Designing a minibinder for the molybdopterin synthase catalytic subunit

The target is the molybdopterin synthase catalytic subunit from Bacteroidota.

Target sequence: MRSALKPATSSSSSPPWPVADPNDHIDVQLSATALSLQVCRDFVVHPSCGGLCFFEGTIRDLNLGATVTHLEFEAYAPMAVKEMTKIAVAARNDFGLHAVALHHRTGDLAIGETAVIIAVSSVHRKPAFEGCEFIIDELKKTVPIWKREYRADGSHWLNAHP

Starting binder: MKKTLAEIVEEYIDQLVDADSWEEVFKIIDEAEKEFKKYGLGEKVEILKEKMKKLSKDYDKPSSSVVGKFLLKNAQEFGSFMDAVKAVDKALQ

Here is the predicted structure of the unmutated complex.
Amino acid sequence: MRSALKPATSSSSSPPWPVADPNDHIDVQLSATALSLQVCRDFVVHPSCGGLCFFEGTIRDLNLGATVTHLEFEAYAPMAVKEMTKIAVAARNDFGLHAVALHHRTGDLAIGETAVIIAVSSVHRKPAFEGCEFIIDELKKTVPIWKREYRADGSHWLNAHP
Amino acid sequence: MKKTLAEIVEEYIDQLVDADSWEEVFKIIDEAEKEFKKYGLGEKVEILKEKMKKLSKDYDKPSSSVVGKFLLKNAQEFGSFMDAVKAVDKALQ
């Protein structure tokens, strides 16, 4: 429940970084190619931020008792990007983050590949941890991205989020 | 250049996320049904309309988050509609 999280920011505080636009320091992407943690890190670093937090969601083999041949992420991109952006902006504002990078993979993936990267930065570590968790939890609730698990017999399972 | 049906779906989704009332949502869906009936896709829009009616009972007002939840909960029905949309677009190339 989002109401259990307490924003770190005071509404009267000025951040040490310029904010001229609601989407400043927000980088939301859907990508059919491999995601890069380094790209996300480079986007969120700031000299005044000692709190960097990264979440990398990878494709697990835990449920592979069935013979799964490959996985695919499908998204309704116009809505997915809109909702991802809304979540990232809310996280930055509610937790006083400097920057948010939220990249999600689409298309075919193998076991162990990266499905999602969240990178956030803040002055201190606690808002970074809380903001990062908020983003992944909200992404699963409203963003129309779903996983298809393809099996050797040609059947598939549609899973809303990993 | 002529808009694809997939682009027309995007325009209807944009209207849905900006709608301020359920009455407006269902007006938009009714217009989409008329549009896609021209291409033999009216029944697929009707299925989605009924799913939206069911979801609307859980919320006082629509929002972009409710539309996102709708697409997520009804991924199979929306996927079937989009597969058909893409097939018609390919045939019209």

All structures and binding outcomes here come from prediction, not measurement.

1. Problem: How would binding shift if the starting binder, our initial template, took on L72A and F78I? Solution: It is predicted to weaken, so the template stays. Binder L72 rests against target P144, A160 and H161, and binder F78 against target Y76. The variant cannot be placed reliably on the target. Both edits remove nonpolar surface, so either could be responsible.

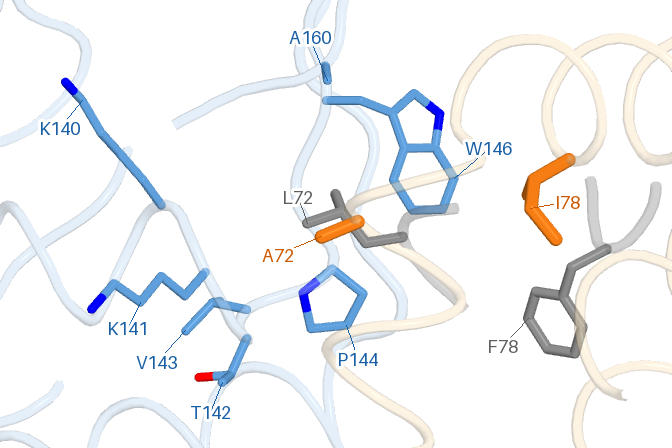
L72A and F78I, with old side chains gray, new ones orange and target residues, including P144, W146 and A160, blue. These views use one predicted model apiece and draw its polar contacts as dashes; the text goes by what most predictions agree on, which may be fewer bonds.

2. Problem: Does the binder bind better with S65H and Q76A? Solution: No, predicted binding is worse. Binder S65 hydrogen-bonds to target K86, while binder Q76 only grazes target L158. A bulkier histidine may disrupt that bond, but the variant's complex is too uncertain to tell.

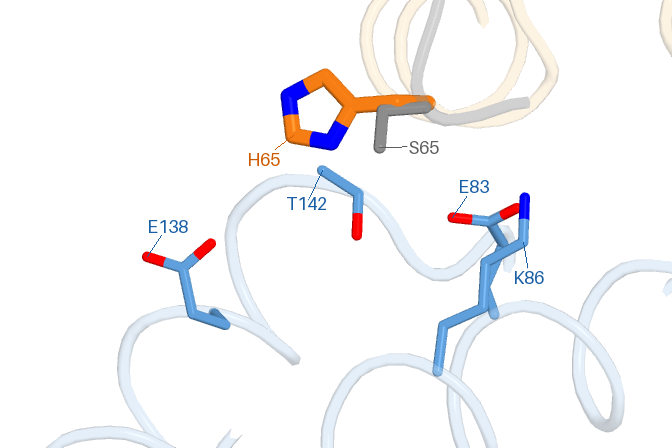
S65H with target E83, K86, E138 and T142.

3. Problem: Is binding gained or reduced with G79L? Solution: Gained, by a large predicted margin, and this variant becomes the template. Glycine in binder helix 5 makes no lasting contact, whereas leucine reaches target E74, W146 and L158. It probably fills an empty space and buries nonpolar surface.

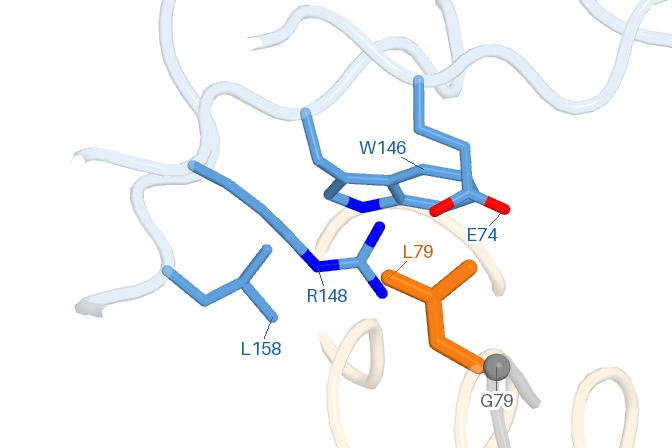
G79L with target E74, W146, R148 and L158.

4. Problem: Would you keep or drop the variant with L16M and V17A? Solution: Either way; predicted binding hardly shifts, and the template stays. Binder position 16 has no lasting contact before or after. Alanine at 17 only brushes target M79 and K82, which valine packs against. New contacts elsewhere, from the binder's S65 backbone to target E83 and from binder L71 to target Y76, may compensate.

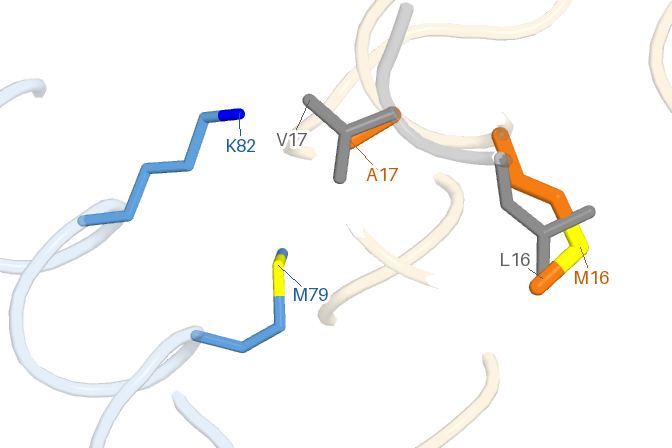
L16M and V17A with target M79 and K82.

5. Problem: Is it correct to say that the L72I variant outperforms the template? Solution: No, it is predicted to underperform. In this template, L72 on helix 4 meets target K141, T142 and A160; isoleucine meets only T142 and V143. The two are equal in size, so isoleucine's branch beside the backbone probably fits less well.

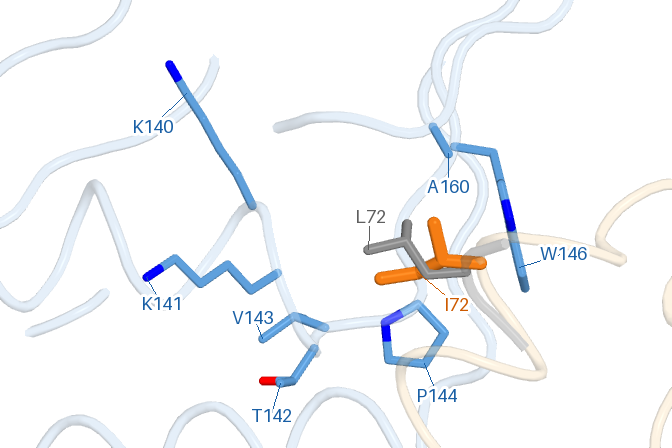
L72I with target K141, T142, V143 and A160.

6. Problem: Hypothetically, would K69R and L79F make binding worse or better? Solution: Worse, as modelled. Arginine presses more closely on target K141 and T142, and phenylalanine keeps leucine's partners. Elsewhere, binder L71 and L72 gain target W146, but L71 loses target M79 and binder M82 loses target Y76. The larger ring may displace its neighbours, although neither edit is tested alone.

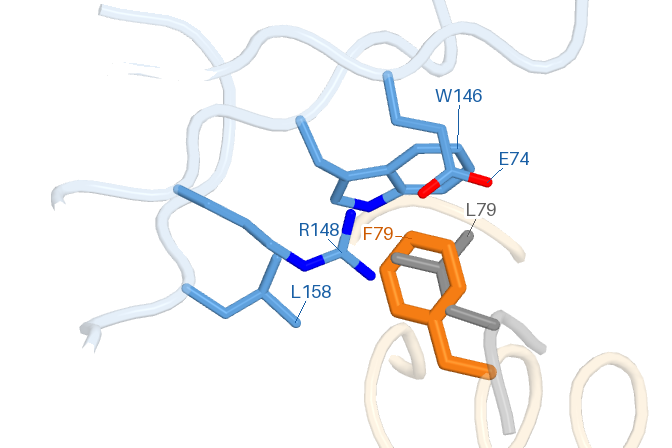
L79F with target E74, W146 and L158.

7. Problem: How would binding shift if the binder took on L71V? Solution: It is not expected to shift much, so leucine stays. Binder L71 touches target M79 and P144; valine keeps P144 and trades M79 for W146. Binder L72 also gains target W146 while losing K141. These exchanges seem to balance.

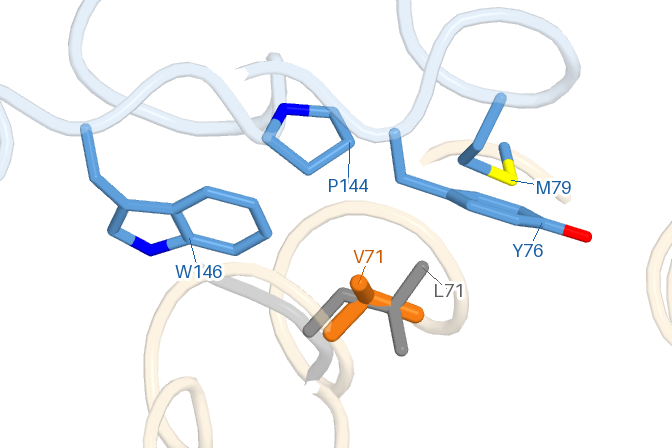
L71V with target Y76, M79, P144 and W146.

8. Problem: Does the binder bind better with D18P and L79V? Solution: No, computed binding is worse. Valine retains target W146 but loses E74 and L158, suggesting it is too short. Binder position 18 has no lasting target contact either way, though proline could disturb helix 1 and share the blame.

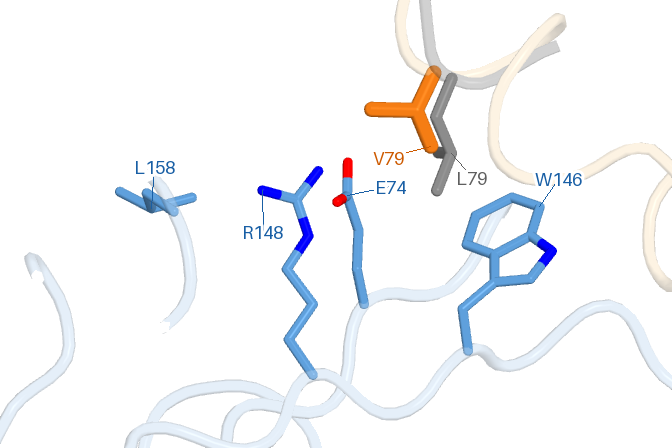
L79V with target E74, W146 and L158.

9. Problem: Is binding gained or reduced with L72K? Solution: Neither; predicted binding is about the same, and the template keeps leucine. Lysine gives up target K141, T142 and A160, lies against K140 and hydrogen-bonds to the backbone of V143 and I145. Those bonds plausibly offset the lost packing, including that of binder V17 against target K82.

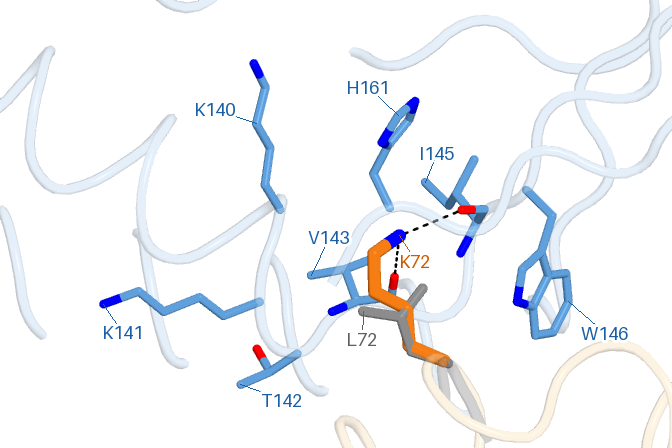
L72K with target K140, V143 and I145.

10. Problem: Would you keep or drop the variant with V17W and F78V? Solution: Drop it; predicted binding suffers greatly. Tryptophan adds target E83 to valine's partners, M79 and K82. Binder position 78 leaves target Y76 for W146, and binder L79 loses target E74. New contacts, including a salt bridge from binder D83 to target R148, do not rescue the variant. Crowding at binder position 17 or the missing ring at 78 may unsettle the fit.

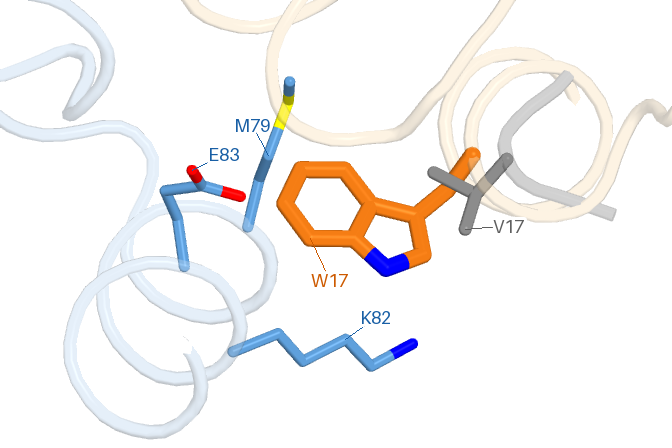
V17W with target M79, K82 and E83.

11. Problem: Is it correct to say that the variant with L71F and A75I outperforms the template? Solution: No, it is predicted to fall far short. Binder L71 lies against target M79 and P144, and binder A75 against target W146. Enlarging both may overfill the interface, but there is no dependable model of the complex to confirm this.

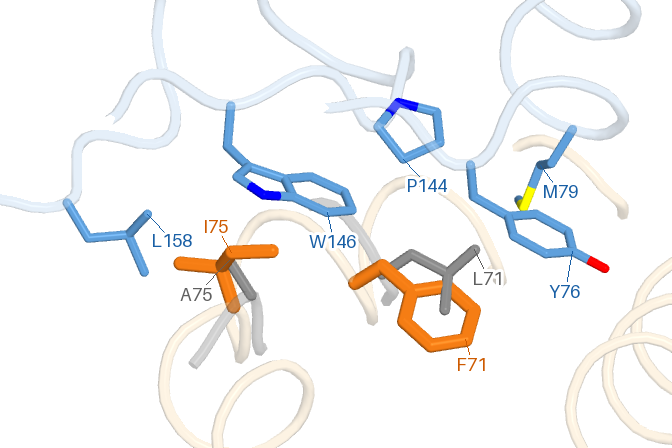
L71F and A75I with target M79, P144 and W146.

12. Problem: Hypothetically, would S64A and K69R make binding worse or better? Solution: Much worse, by prediction. Binder S64 hydrogen-bonds to target E83 and K86, which alanine, lacking a hydroxyl, merely skims. Binder position 69 grazes target K141 and T142 before and after, and binder V17 loses target K82. The missing bonds are a likely cause, though K69R, also present in trial 6, may contribute.

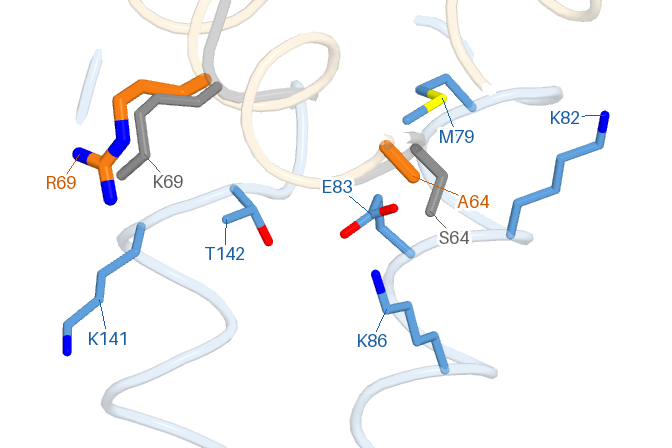
S64A and K69R with target E83, K86, K141 and T142.

13. Problem: How would binding shift if the binder took on L72I and A75L? Solution: It is expected to weaken sharply. Isoleucine repeats its contacts from trial 5. Leucine at 75 reaches beyond target W146 to L158 and A160, but binder L79 loses target E74 and binder M82 loses target Y76. Since L72I alone costs less, A75L probably adds harm by wedging helix 5 away.

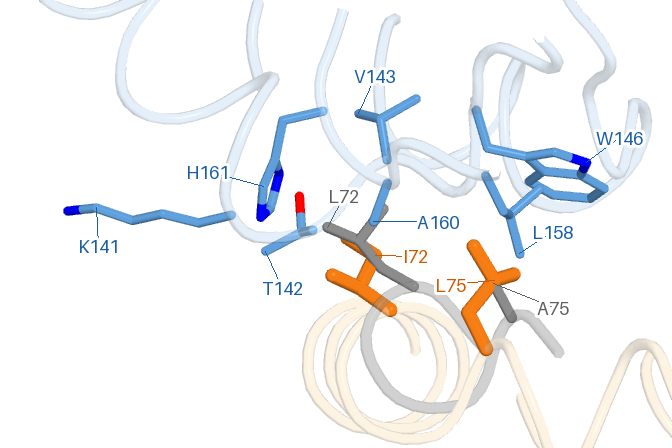
L72I and A75L with target T142, V143, W146, L158 and A160.

14. Problem: Does the binder bind better with E10S and K86Y? Solution: No, modelled binding is worse. Binder E10 leans on target P78, while the shorter serine only brushes P78 and Y76. Binder K86 grazes target E74, and tyrosine finds no lasting partner. Lost reach at position 10 may matter, but the two effects cannot be separated.

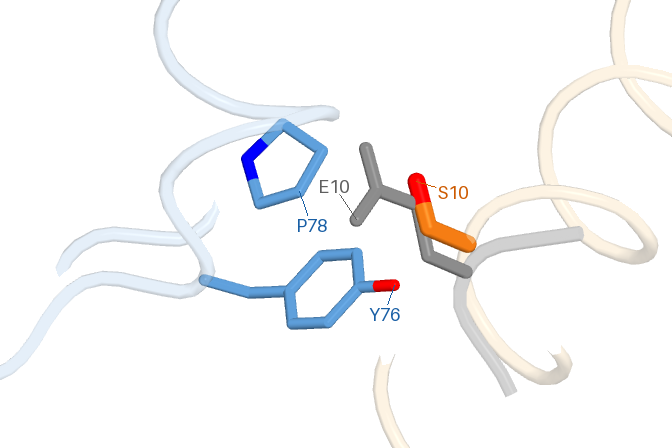
E10S with target Y76 and P78.

15. Problem: Is binding gained or reduced with A75P and Q76I? Solution: Gained, according to the prediction, and this variant becomes the template. Proline keeps alanine's contact with target W146 and adds L158, which binder position 76 still only grazes. Binder L71 gains target Y76, while binder S64 loses its bond to target K86. Compact proline may add packing without crowding, although Q76I could share the credit.

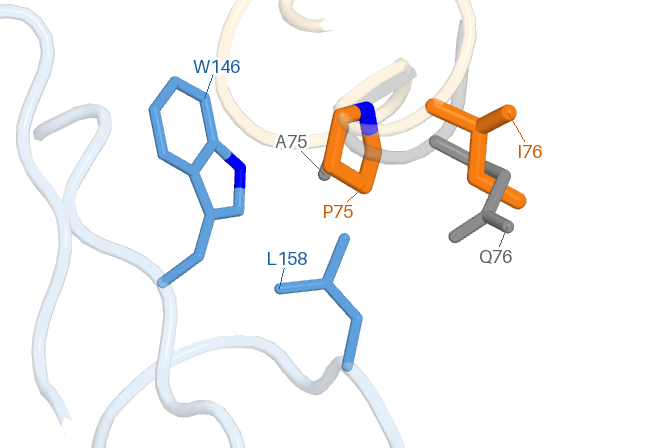
A75P and Q76I with target W146 and L158.

The best design overall carries G79L, A75P and Q76I, and is predicted to bind far better than the starting binder, with a confidently modelled interface.

Final binder: MKKTLAEIVEEYIDQLVDADSWEEVFKIIDEAEKEFKKYGLGEKVEILKEKMKKLSKDYDKPSSSVVGKFLLKNPIEFLSFMDAVKAVDKALQ

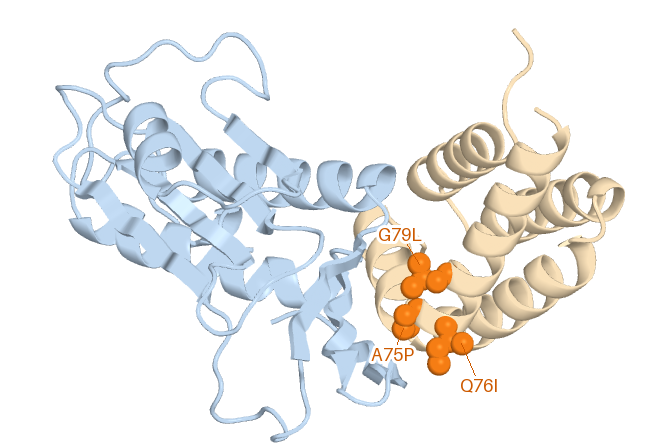
The final complex, with the target pale blue, the binder pale orange and side chains that differ from the start shown as orange spheres.

The predictions favor a nonpolar face on binder helices 4 and 5 that covers target Y76, M79, P144, W146 and L158. The clearest preference is for leucine at binder position 79. Position 75 appears to suit a compact residue, with proline beside I76 faring best. Position 71 accepts leucine or valine, and 72 prefers leucine or lysine to isoleucine. Binder F78 and M82 supply aromatic and nonpolar packing against target Y76.

Around this face, the favored design keeps small hydroxyl side chains, S64 and S65, bonded to target E83 and K86. On binder helix 1, E10 meets target P78, D14 forms a salt bridge with target K82, and V17 touches target M79 and K82.

The predictions argue against glycine at binder position 79 and isoleucine at 72. Less firmly, because the edits come in pairs, they discourage phenylalanine or valine at 79, extra bulk at 17, 65 or 71, leucine or isoleucine at 75, smaller side chains at 10 or 78, and loss of the hydroxyl at 64. They favor side chains that fill the available space while leaving neighbouring packing intact.